# Fitting a minibinder to MraZ

This site on the transcriptional regulator MraZ, from Pseudomonadota, posed a problem of mixed chemistry. Leucine and methionine side chains lay beside acidic ones, so a binder had to cover a greasy surface while leaving the neighboring charges paired or in water.

Target sequence: MIFLSTYENKIDAKGRVSVPASFRAVLEAQQQPLIITRSLTDDCLQGQGAQRMNQIVNVLDTMDSLSPEVQMLQAMLANAQEMKPDSEGRIMLPEDFLNFAELSTTVMFVGVGRLFEMWNPDTYRARAEAQRQHARTNGLPPLILNPSSNGGEMT

Starting 67-residue minibinder: SDLTSEGDSAGTRQDRRDRIRRVIARVVEQSGSDEEAEMRLAVLLLAGVDAQFIRDAAAEYRRRAAQ

Computed backbone of the complex, before any changes:
Amino acid sequence: MIFLSTYENKIDAKGRVSVPASFRAVLEAQQQPLIITRSLTDDCLQGQGAQRMNQIVNVLDTMDSLSPEVQMLQAMLANAQEMKPDSEGRIMLPEDFLNFAELSTTVMFVGVGRLFEMWNPDTYRARAEAQRQHARTNGLPPLILNPSSNGGEMT
Amino acid sequence: SDLTSEGDSAGTRQDRRDRIRRVIARVVEQSGSDEEAEMRLAVLLLAGVDAQFIRDAAAEYRRRAAQ
């Protein structure tokens, strides 16, 4: 199972927001805790299962600890937080996460396959518009082809 | 913004992206082959950095280094 589709949910006065039921179902099927991180490249939060964080740590363990990519990812891990949705499927977003992604009244949850993103809806829509404009100028994103087939042109 | 904002503030989005571009460039510079660079940079994909962003940053460095 993978994270798909887009949902908008309100943030209550205590900073709680429902995680989409389909996203919770993905995590439950994988038997993984939810981990939230701050995006390295964008003004959004990222959510994934703990196994993905373990994969990052396992890779970092094989690398030179002074490498610039290791130092950057260690900083990302330092701001990561495990969150357990309550009985109503809500998580409490800490203030620094709310501030980082400029979240106030609504969170847009965006499933992007192996992780999901959490955006201010206005920021997301502005970014999506800018990306469409860039694609017209510089070309479309790469196609996703079946990796077990070398005959992509057949489809 | 520069190194002074690295601690607890990520800085502006552009500052964070520029910082990552510099990390990618340094990995490509330090690597003895394209294969080594690709191996080191693959962890950024796990961390959620877009593949096109990584490719663009690496290509920019290689283009400059070839001149």

Every structure described here, and every gain, loss or unchanged result, came from computation and was not measured.

At the start, the binder's first helix offered Arg13, Arg16 and Arg17 to target Asp42 and Asp43. Its second helix laid Val43, Leu44 and Ala47 across target Val59, Met72, Leu73 and Met76.

## The second helix and the N-terminal loop

When V43K and A47Y were introduced, the predicted complex was far weaker than the starting one. Binder Val43 had touched target Val59 and Leu73, whereas lysine traded Leu73 for Met63. Binder Tyr47 kept alanine's contact with target Met76, reached Leu40 and Ile56, and hydrogen-bonded to the Leu73 backbone. A charge among nonpolar groups, or crowding by the ring, may have outweighed these additions.

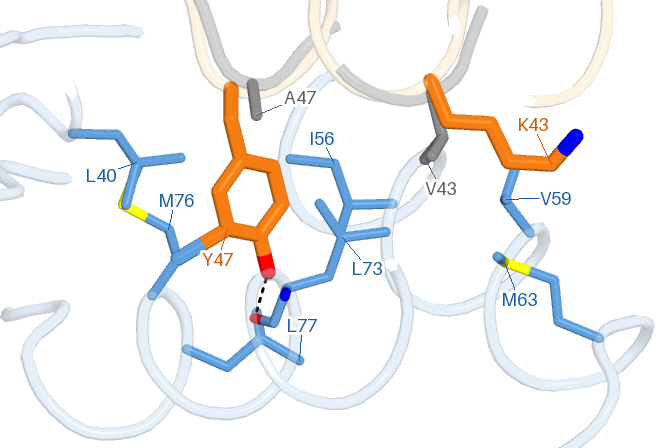
V43K and A47Y near target Val59, Leu73 and Met76, with old side chains gray, new ones orange and target residues blue. In every panel, a dashed line is a polar contact in that particular model; the text counts only contacts that most of the models share.

Judged against the starting design, L46V with F53Y conferred greatly diminished predicted binding. Binder residue 46 kept its backbone hydrogen bond to target Arg52 and its contact with Ile56. The ring at 53 still met target Thr41, although binder Val49 no longer did. These small changes did not explain so large a loss.

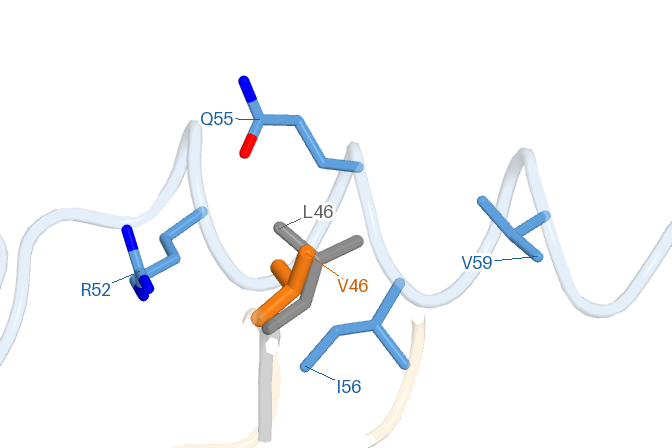
L46V beside target Arg52, Gln55 and Ile56.

In silico, S9Y with L44Y raised affinity, and both edits were carried forward. Binder Ser9 had lacked a stable partner, but tyrosine hydrogen-bonded to the backbone of target Arg38 and settled against Leu40, Ala75, Met76, Asn79 and Phe100. Binder Tyr44 kept target Leu73, exchanged Met72 for Leu40, and bonded to the Glu69 backbone. Burying the ring at 9 plausibly helped, though this variant did not separate the edits.

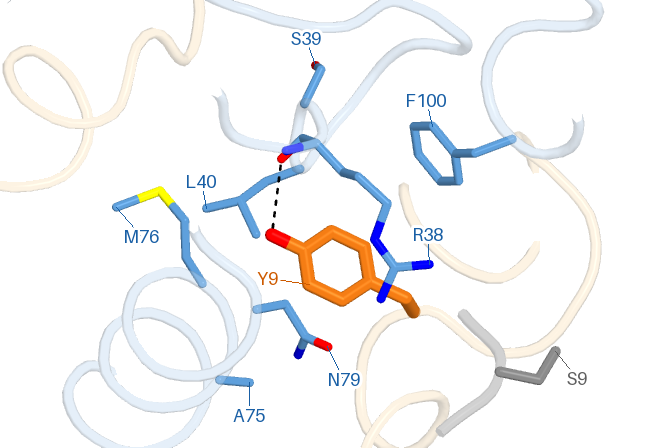
S9Y among target Arg38, Leu40 and Phe100, with the old binder laid onto the new pose.

## Around the target's acidic loop

Introducing R19I and I20W into the best design so far sharply decreased its computed affinity. Unlike arginine, binder Ile19 touched target Met72, while Trp20 added target Thr41 and Leu73 to isoleucine's partners. However, the binder shifted, and its Tyr9 lost the hydrogen bond to target Arg38. The bulky indole may have displaced a better arrangement.

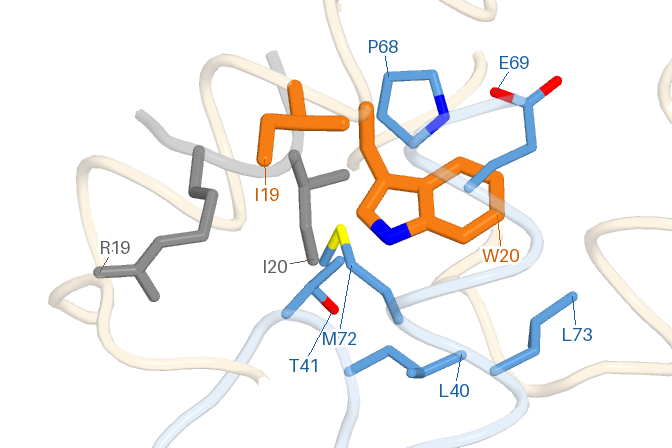
R19I and I20W near target Leu40, Met72 and Leu73.

Predicted binding under R13N and V43I was severely impaired. Binder Asn13 replaced a salt bridge to target Asp42 with hydrogen bonds to the Thr41 and Asp42 backbone. Binder Ile43 kept valine's partners and added target Leu60, while Tyr9 lost target Leu40 and Asn79. Either the missing charge or the extra bulk could have been responsible.

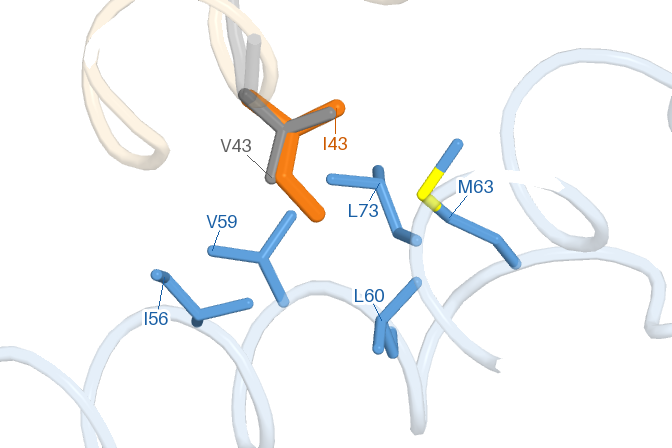
V43I among target Val59, Leu60 and Leu73.

Modelled binding, given Y9D and V27R, dropped steeply. Binder Arg27 turned valine's contact with target Glu69 into a salt bridge, but Asp9 held none of tyrosine's partners, and the binder moved. A short carboxylate was probably a poor substitute for a ring on this largely nonpolar patch.

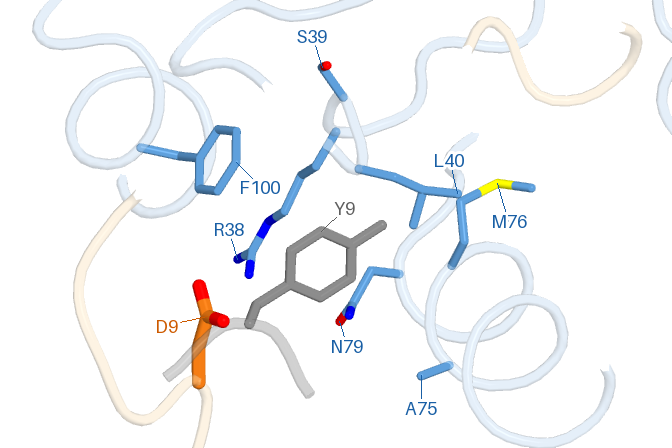
Y9D near target Arg38, Met76 and Phe100.

When Y9F and R13S were introduced, the predicted complex was about as tight, and neither edit was kept. Binder Phe9 retained most of tyrosine's contacts without the hydrogen bond to target Arg38. Binder Ser13 gave up the salt bridge to target Asp42 and hydrogen-bonded to Asp43. Both lost interactions therefore seemed dispensable, which cast suspicion on V43I in the earlier pair.

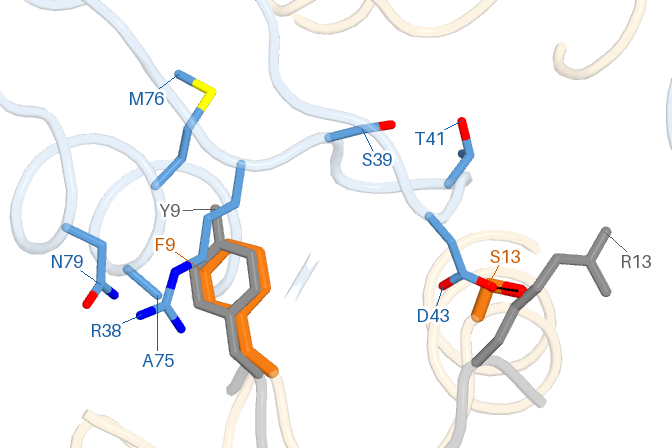
Y9F and R13S near target Arg38, Asp43 and Met76.

## Along the target's helices

Judged against the best design so far, S5T with V43F conferred much poorer predicted binding. Binder Ser5 had only grazed target Asn79, whereas threonine hydrogen-bonded to it and met Ala75 and Ala78. Binder Phe43, however, lost valine's contacts with target Ile56 and Leu73. Lysine, isoleucine and phenylalanine at 43 had each accompanied a large loss, suggesting little room beyond valine.

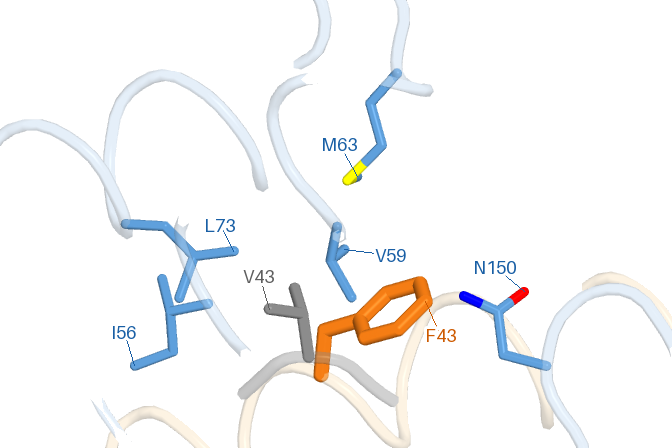
V43F near target Ile56, Val59, Met63 and Leu73.

In silico, D8V with Y44L raised affinity, making this the best design so far. Binder Val8 kept aspartate's contact with target Ala75 but not Met72. The restored Leu44 gave up tyrosine's hydrogen bond and only brushed target Met72 and Leu73. The binder resettled, bringing its Leu3 against target Pro68, Gln71 and Met72. That new burial, or removing a charge from nonpolar surroundings, may explain the gain.

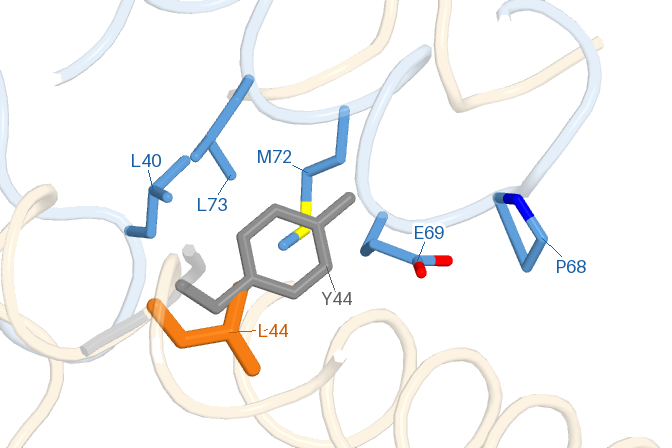
Y44L beside target Glu69, Met72 and Leu73.

## The rim and the central patch

Introducing Q30D and A58V left computed affinity essentially unchanged, and the pair was set aside. Binder Gln30 had scarcely reached target Pro68, and aspartate found no lasting partner. Neither alanine nor valine at 58 engaged the target, so there was probably little to gain or lose.

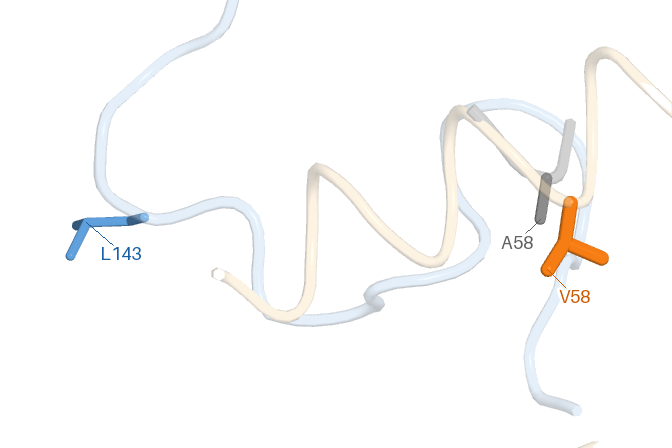
A58V with target Leu143.

Predicted binding under Y9F and I20M was preserved, and the variant was not adopted. Binder Phe9 again lacked the hydrogen bond to target Arg38, but kept the ring's neighbors and added Met76. Binder Met20 met target Leu40, Thr41 and Met72, just as isoleucine had. Both swaps appeared to conserve the nonpolar fit.

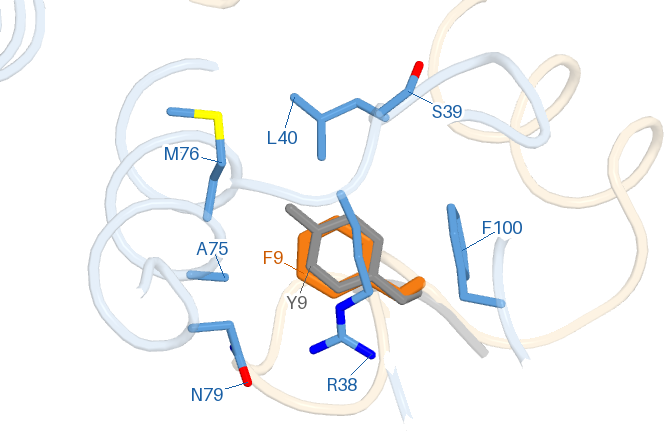
Y9F among target Arg38, Leu40, Met76 and Phe100.

Modelled binding, given E38I and R63F, stayed level, so neither was retained. These binder positions made no persistent target contact before or after. Hydrophobic side chains generally add little unless binding buries them.

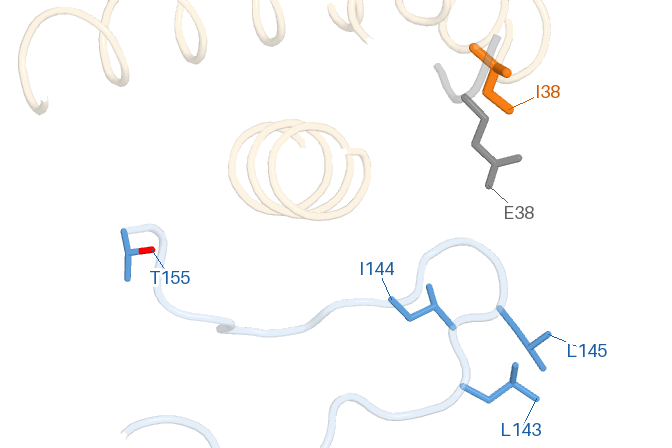
E38I with target Leu143, Ile144 and Leu145.

When Y9E and R16I were introduced, the predicted complex was far weaker. Binder Tyr9 and Arg16 had both leaned on target Phe100, and the arginine had paired with target Asp43. The variant could not be placed reliably, so its contacts were unknown, but losing ring and salt bridge together was a plausible cause.

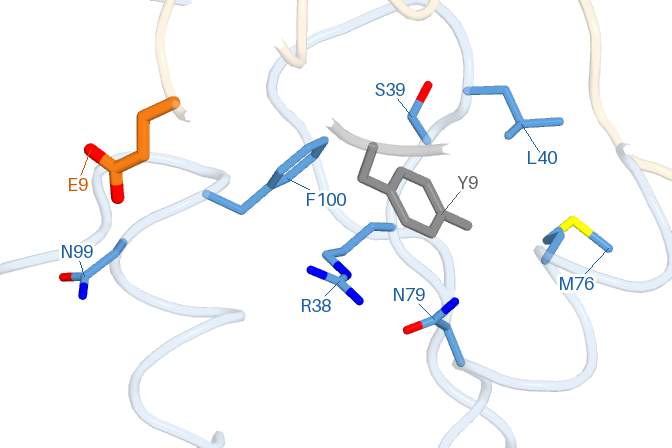
Y9E near target Arg38 and Phe100, with the variant laid onto the earlier design's pose.

Judged against the best design so far, R26N with L44I conferred no clear change in predicted binding and was left behind. Binder Asn26 still touched target Pro68, while Ile44 rested against target Glu69 and Met72 in place of leucine's glancing contacts. Position 44 seemed more forgiving than position 43.

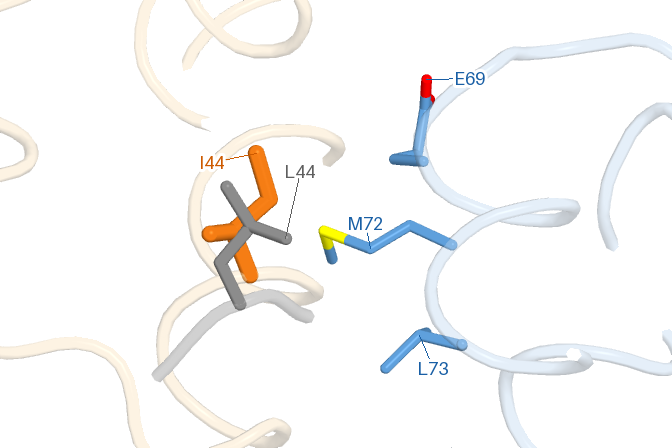
L44I beside target Glu69, Met72 and Leu73.

## The binder's loop beside target Asn79

In silico, Y9V with A42S lowered affinity. Binder Val9 reached only target Arg38, losing the hydrogen bond and the contacts with Leu40, Asn79 and Phe100. Binder residue 42 had no regular partner in either form, so the missing ring was the likelier cause. Nonpolar character without reach was apparently insufficient.

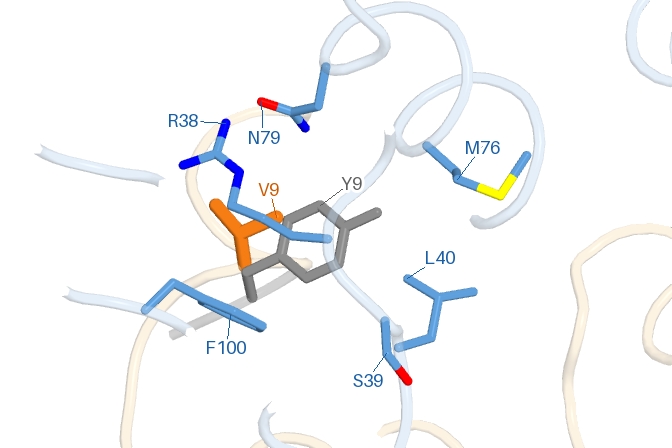
Y9V near target Arg38, Leu40 and Phe100.

Introducing S5P and I20M increased computed affinity, and both were kept. Binder Pro5 preserved serine's backbone hydrogen bond to target Asn79 and added contacts with Ala75 and Ala78. Binder Met20 kept isoleucine's partners, while Val8 and Arg19 gained target Met72. Because I20M had been neutral alongside Y9F, proline may have contributed more, perhaps by stiffening the loop, but neither edit was tested alone.

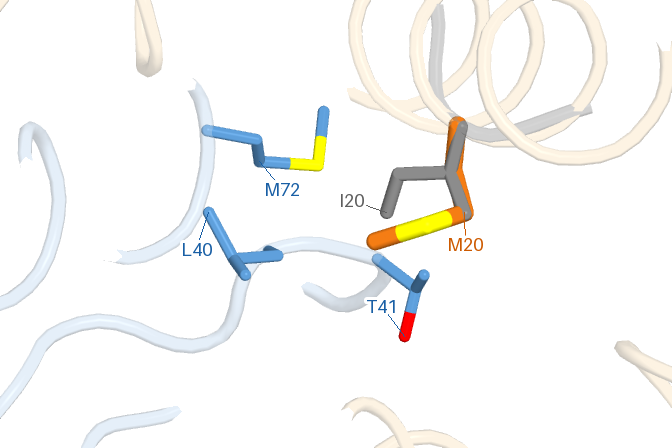
I20M against target Leu40, Thr41 and Met72.

## The whole interface

That variant was the best overall, with far better predicted binding than the start. It carried S5P, D8V, S9Y and I20M, with position 44 back at leucine.

Final sequence: SDLTPEGVYAGTRQDRRDRMRRVIARVVEQSGSDEEAEMRLAVLLLAGVDAQFIRDAAAEYRRRAAQ

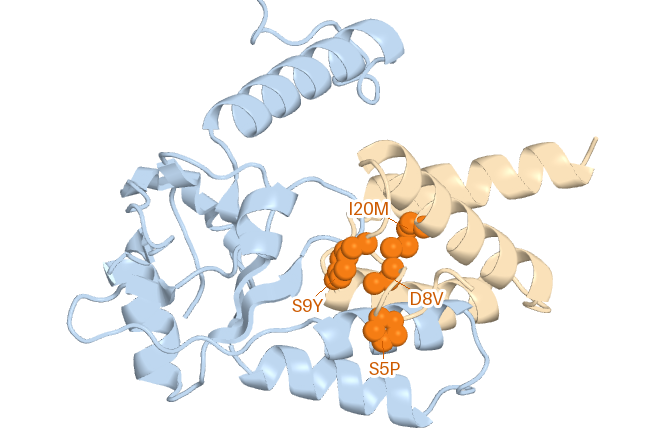
The final complex, with the target pale blue, the binder pale orange and side chains that differ from the start as orange spheres.

The predictions favored a binder whose N-terminal loop joined its helices in covering the target. That meant an aromatic ring at 9, either tyrosine or phenylalanine, supported by Leu3, Pro5 and Val8. On the helices, they favored isoleucine or methionine at 20, compact Val43 and Ala47, and retention of Leu46 and Phe53. Binder Arg16, Arg17 and Arg40 complemented target Asp43, Asp42 and Glu69, respectively, while binder positions 13 and 44 allowed some variety.

The predictions disfavored acidic or small residues at 9, tryptophan at 20 and side chains larger than valine at 43, although each warning rested on paired edits. Nonpolar bulk appeared useful only where it reached the target and fitted the space available.